Side-chain substitutions in a nanobody directed at a molybdopterin synthase sulfur carrier subunit

The site on this molybdopterin synthase sulfur carrier subunit, from the Bacteroidota/Chlorobiota group, posed a problem of mixed chemistry. Nonpolar side chains lay among acidic and basic ones across a helix, a strand and adjoining loops, so a binder had to cover greasy surface while accommodating nearby charges. None of these nanobodies was made or assayed, and all structures and binding effects are computed predictions.

Target sequence: MKITLRLFSVARDLAGFREQTMEIPAGSRAANILEILQDRNPKFAEWQHAVRIAVNQEYVSNDHPLHDGDDVAVIPPVSGG

Starting nanobody: DVQLVESGGGLVQPGGSLRLSCAASGDTDNILVIGWYRQAPGKQRELVATIHKRGGINYADSVKGRFTISRDNAKNTVYLQMNSLRPEDTAVYYCNAYVDIGLLNLRVYWGQGTLVTVSS

Residues were numbered sequentially along each chain, without an antibody numbering scheme. Every substitution was in the nanobody, and each variant was built on and compared with the current lead, initially the starting design.

V108→L, in CDR3, was predicted to diminish binding. Valine had rested against E23 on the target strand, whereas the leucine variant could not be placed reliably. The longer side chain may have fitted poorly there.

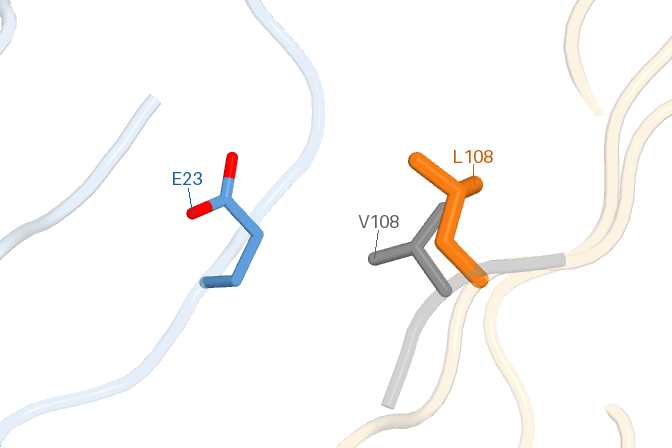
V108→L near target E23, with the old side chain gray, the new one orange and target residues blue. Throughout, dashed lines are the polar contacts of just the one model drawn; a bond that most other predictions lack is treated as absent in the text.

L103→E, also in CDR3, was predicted to impair binding. Leucine had hydrogen-bonded through its backbone to target Q20. Glutamate could in principle do the same, so that contact did not explain why its binding mode became uncertain.

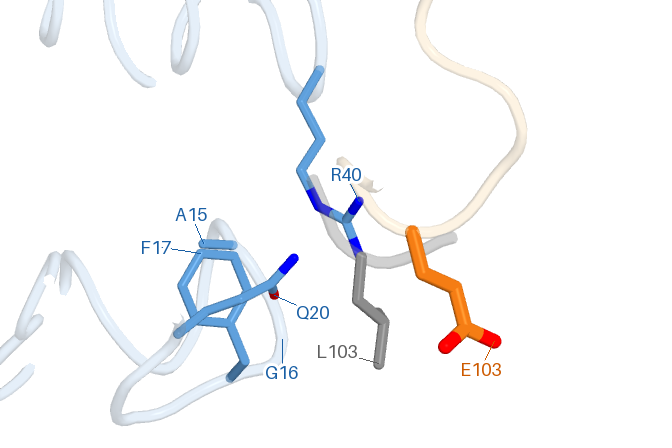
L103→E with target F17, Q20 and R40.

For H52→R in CDR2, binding was predicted to diminish sharply. Histidine had lain against E35 and I36 of the target helix and hydrogen-bonded to D39. Arginine gave no dependable complex despite the nearby acids, suggesting that a long, charged chain could not replace the compact ring.

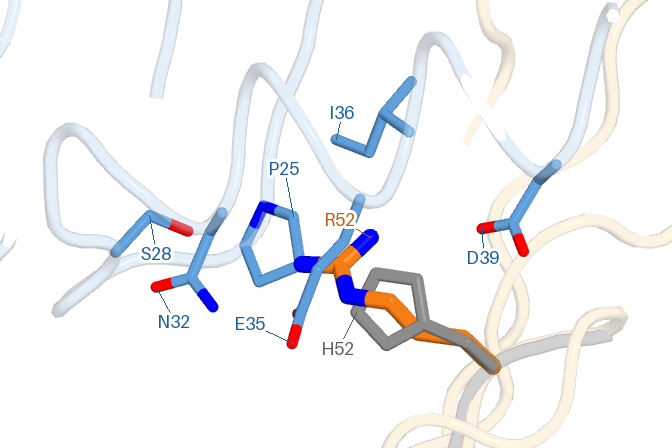
H52→R, laid onto the earlier design's pose, with target E35, I36 and D39.

L104→T was predicted to impair binding severely. This CDR3 leucine had nestled among target F17, M22, I36 and R40, with a backbone hydrogen bond to Q20. Threonine, which left the pose unresolved, was probably too short and polar for this largely hydrophobic patch.

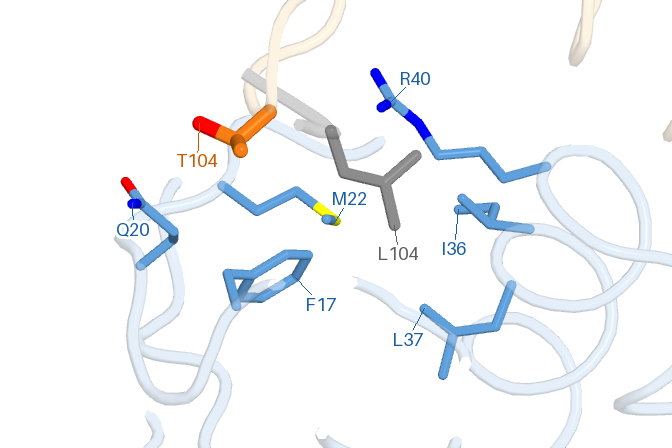
L104→T with target F17, M22, I36 and R40.

Y98→N in CDR3 was predicted to diminish binding greatly. Tyrosine had covered target E23, I24 and P25 and hydrogen-bonded to the I24 backbone. No reliable arrangement emerged with asparagine, which can form hydrogen bonds but lacks the ring's reach and broad face.

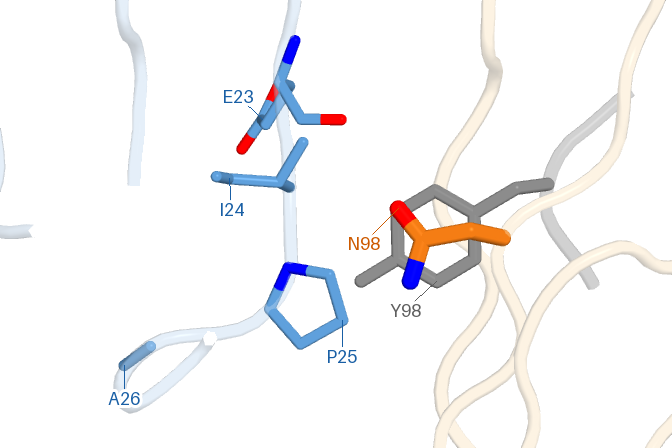
Y98→N with target E23, I24 and P25.

R54→I in CDR2 left predicted binding about the same. Arginine had contacted target Q38, D39 and P42, with a backbone hydrogen bond to D39, while isoleucine lay against E35, Q38 and D39. The positive charge appeared dispensable here, but the starting design remained the current lead.

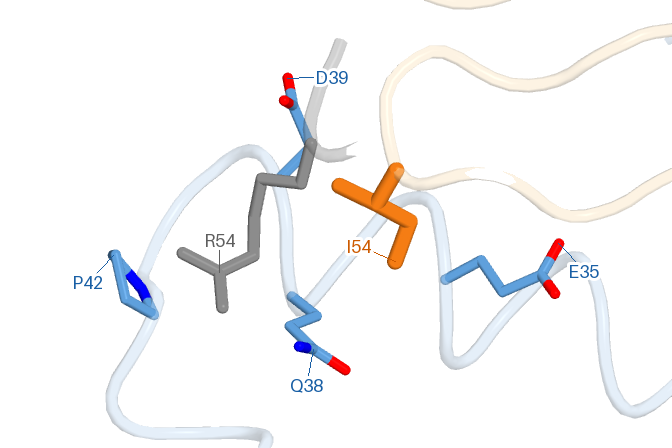
R54→I with target E35, Q38, D39 and P42.

Together, Y98→M and L104→Y were predicted to impair binding greatly. The pair removed the ring over target P25 and put a larger, hydroxyl-bearing side chain at the patch around F17 and M22. No convincing pose remained, and either change could have been responsible.

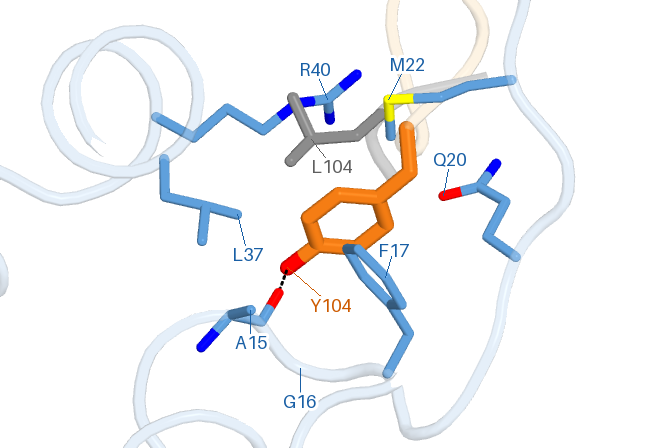
L104→Y with target F17, Q20, M22 and R40.

H52→F was predicted to boost binding greatly. Phenylalanine gave up the hydrogen bond to target D39, kept the contacts with E35 and I36, and reached N32. Nearby, nanobody K53 gained a salt bridge to D39 and R54 a hydrogen bond to Q38. A nonpolar ring probably suited the helix face better while leaving D39 available to lysine. This variant became the current lead.

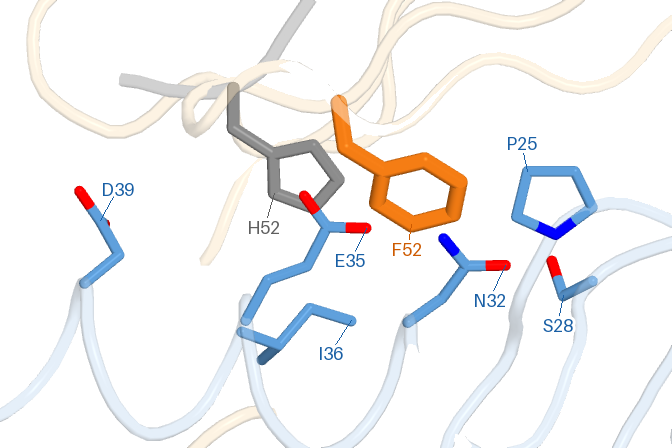
H52→F with target N32, E35, I36 and D39.

With F52→V, binding was predicted to diminish steeply. The ring had spanned target N32, E35 and I36, and the valine variant had no well-defined pose. Hydrophobicity alone thus seemed insufficient without the size and flatness of a ring.

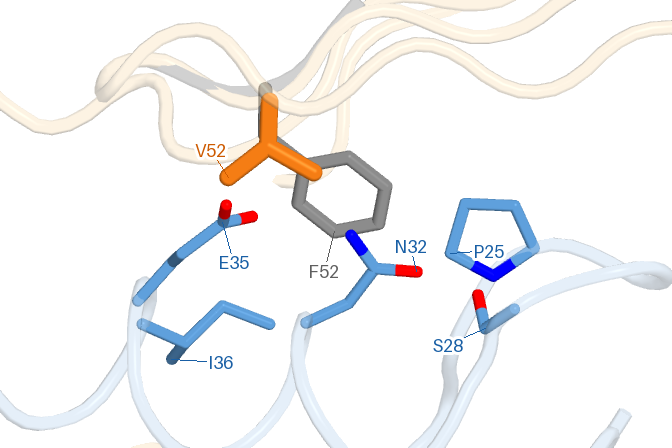
F52→V with target N32, E35 and I36.

I57→T and L103→K, made together, were predicted to improve binding. Position 57 in CDR2 had no persistent target contact with either residue. Lysine 103 touched target F17 and kept the backbone bond to Q20, as leucine had in the current lead, while nanobody L104 lost contact with R40. These contacts did not explain the gain, and neither substitution could be credited alone. Both were carried forward in the new current lead.

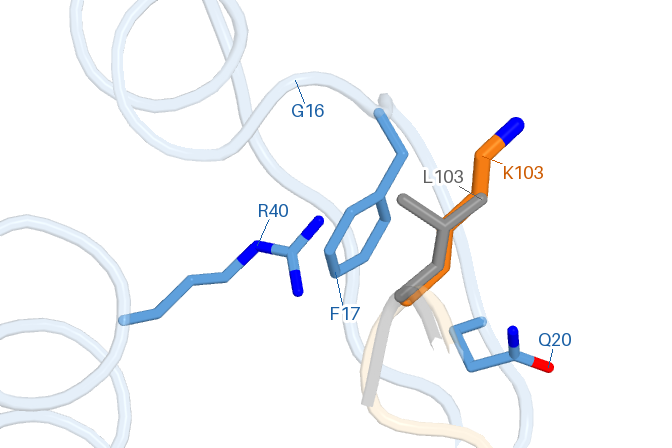
L103→K with target F17, Q20 and R40.

G56→Q in CDR2 was predicted to impair binding. A backbone hydrogen bond from glycine to target E35 gave way to glutamine packing against that residue. Nanobody V108 gained contact with E23, but this apparently did not compensate. Glycine may have allowed the loop geometry that the bond required.

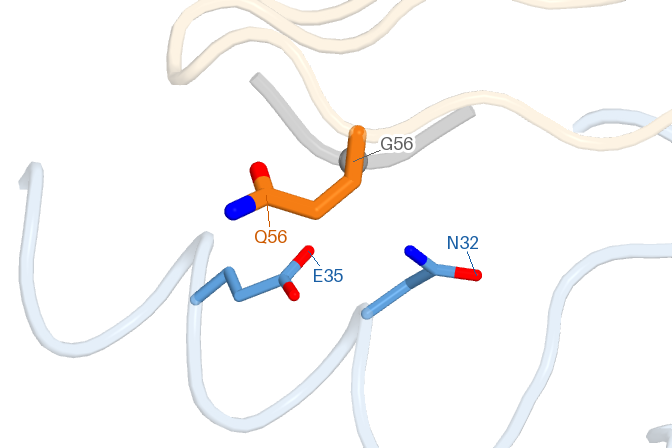
G56→Q with target N32 and E35.

K103→V was predicted to diminish binding. Valine preserved the contact with target F17 and the backbone bond to Q20, and additionally touched R40. The contacts offered no clear reason for the decline, although the comparison favored lysine in this background.

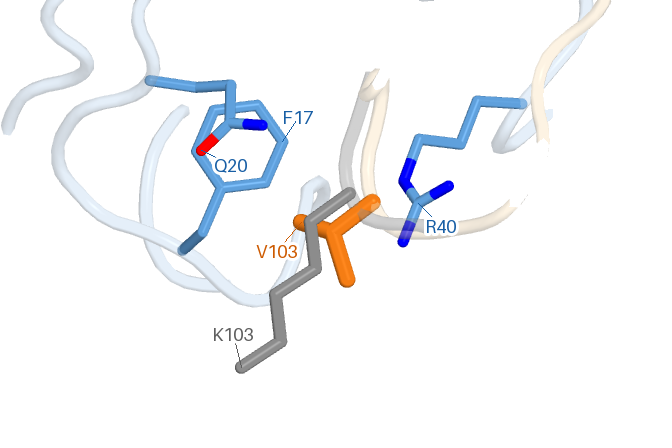
K103→V with target F17, Q20 and R40.

The combination of G55→D and K103→Y was predicted to impair binding. Position 55 in CDR2 only grazed target E35 before and after, and tyrosine retained lysine's contacts with F17 and Q20. An acid placed near E35 or the loss of lysine might have mattered, but the effects were not separated.

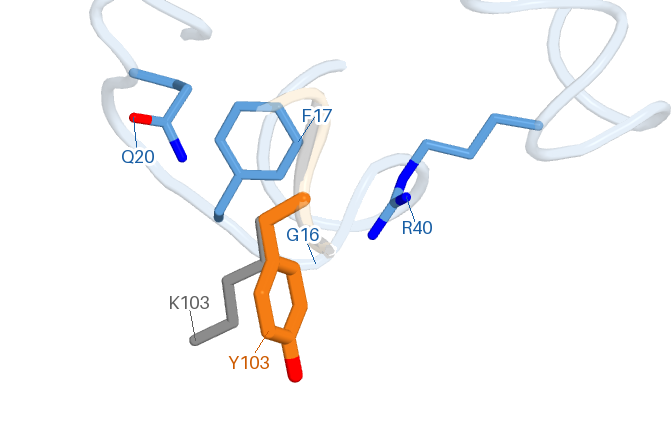
K103→Y with target F17, Q20 and R40.

T50→K in CDR2 was predicted to diminish binding drastically. Threonine had sat against P25 in a target loop, and with lysine the nanobody could not be positioned with confidence. A long, charged side chain probably found too little room there.

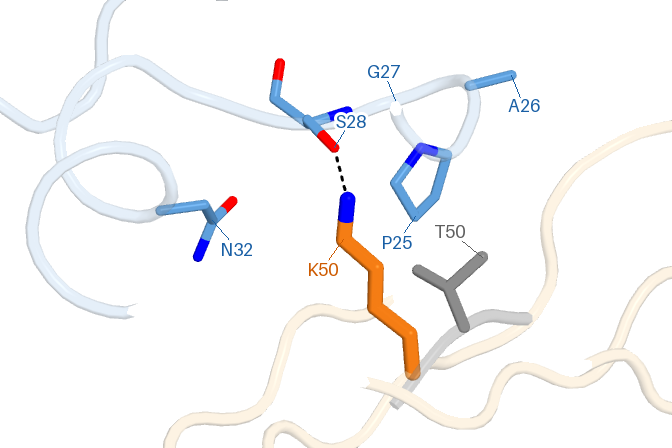
T50→K with target P25, S28 and N32.

I34→V with G102→A had little effect on predicted binding. Neither residue at CDR1 position 34 engaged the target consistently, and CDR3 position 102 merely brushed target Q20 in both forms. These small peripheral changes were tolerated together but not retained.

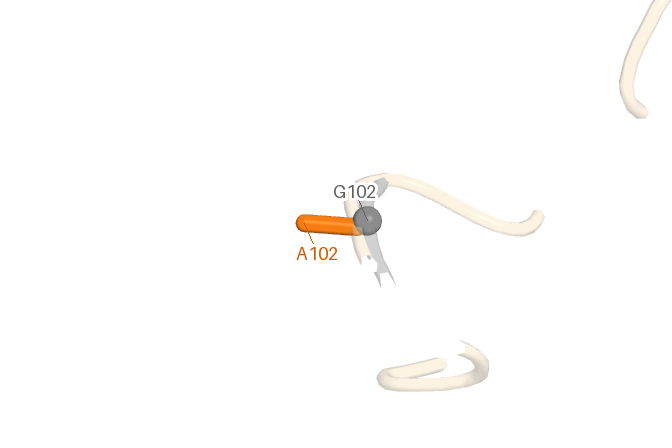
G102→A, with no target residue close enough to be drawn.

G56→H combined with Y98→V was predicted to impair binding severely. Glycine's backbone had bonded to target E35, and tyrosine had covered E23, I24 and P25. The variant lacked a trustworthy pose, consistent with earlier losses at both positions, though each substitution's share was unknown.

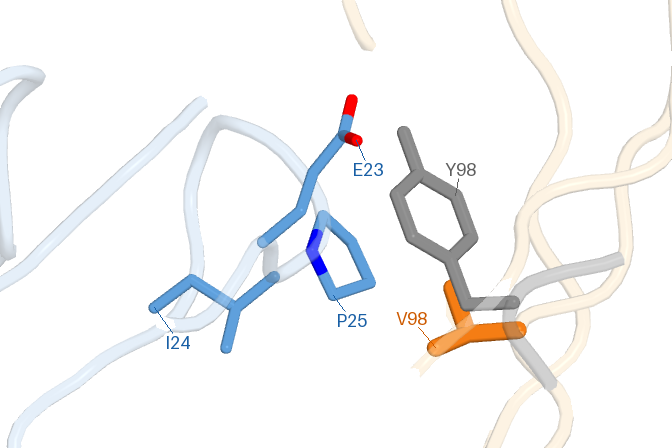
Y98→V with target E23, I24 and P25.

D100→S in CDR3 was predicted to diminish binding greatly. Aspartate had formed a salt bridge with target R40, whereas serine made no lasting contact. Nanobody F52, K103 and L106 also lost their contacts with E35, F17 and M22, respectively, suggesting that the charge pair helped seat the wider interface.

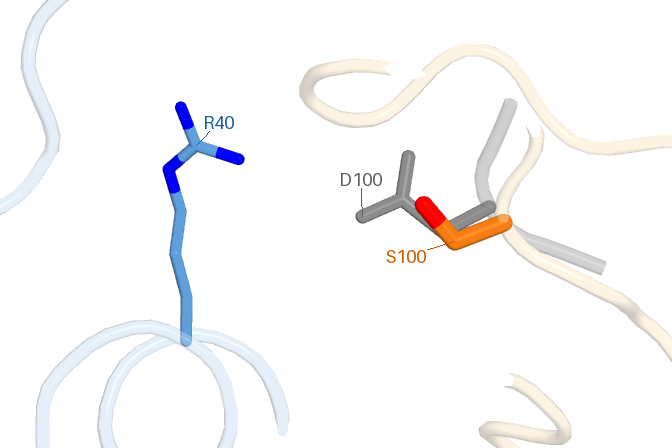
D100→S with target R40.

For Y98→F with L104→F, binding was predicted to diminish substantially. F98 kept tyrosine's contacts with target E23, I24 and P25, while F104 added L37 and R40 to leucine's F17, M22 and I36. However, nanobody F52, K103 and L106 again lost contact with E35, F17 and M22. The bulkier residue at 104 may have displaced the nanobody, but removal of the hydroxyl at 98 could also have contributed.

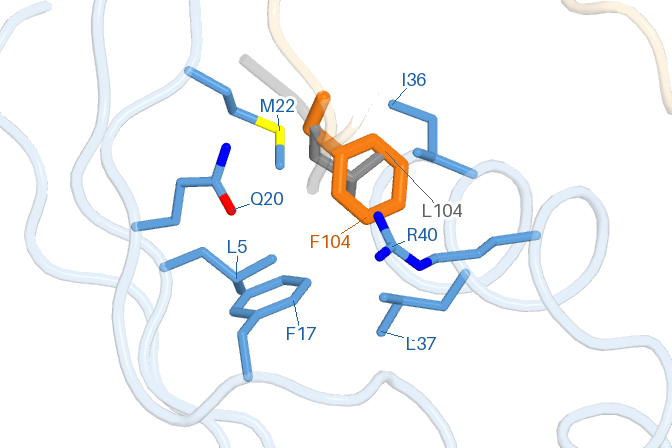
L104→F with target F17, M22, I36, L37 and R40.

The best design overall carried H52→F, I57→T and L103→K. It was predicted to bind far better than the starting nanobody, and its interface was modelled with confidence.

Final nanobody: DVQLVESGGGLVQPGGSLRLSCAASGDTDNILVIGWYRQAPGKQRELVATIFKRGGTNYADSVKGRFTISRDNAKNTVYLQMNSLRPEDTAVYYCNAYVDIGKLNLRVYWGQGTLVTVSS

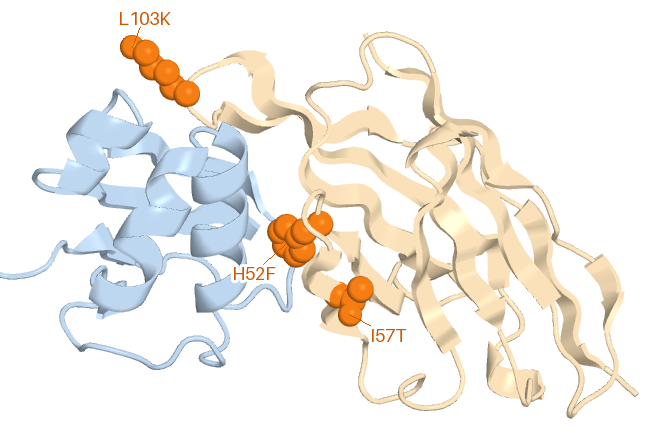
The whole final complex, with the target pale blue, the nanobody pale orange and side chains that differ from the start as orange spheres.

Overall, the predictions favored closely fitted nonpolar contacts bordered by specific polar ones. Along the target helix, they favored a nonpolar aromatic ring at nanobody position 52 against N32, E35 and I36, an acid at 100 paired with R40, and glycine at 56 bonding to E35. The best design also paired K53 with target D39, although that position was never varied. Toward the strand and loops, the preferred residues were tyrosine at 98 over target E23 to P25, leucine at 104 among F17, M22 and I36, and the small threonine at 50 against P25. Lysine was favored at 103, where the backbone bonded to target Q20, while position 54 tolerated loss of its charge.

The predictions argued against long basic side chains at 50 or 52, small replacements at 52, 98 or 104, loss of the acid at 100, glutamate at 103 and leucine at 108. Aromatic residues at 104 also fared poorly, though they were tried only alongside changes at 98. Extra contacts at one position did not reliably improve predicted binding, particularly when others were lost across the interface.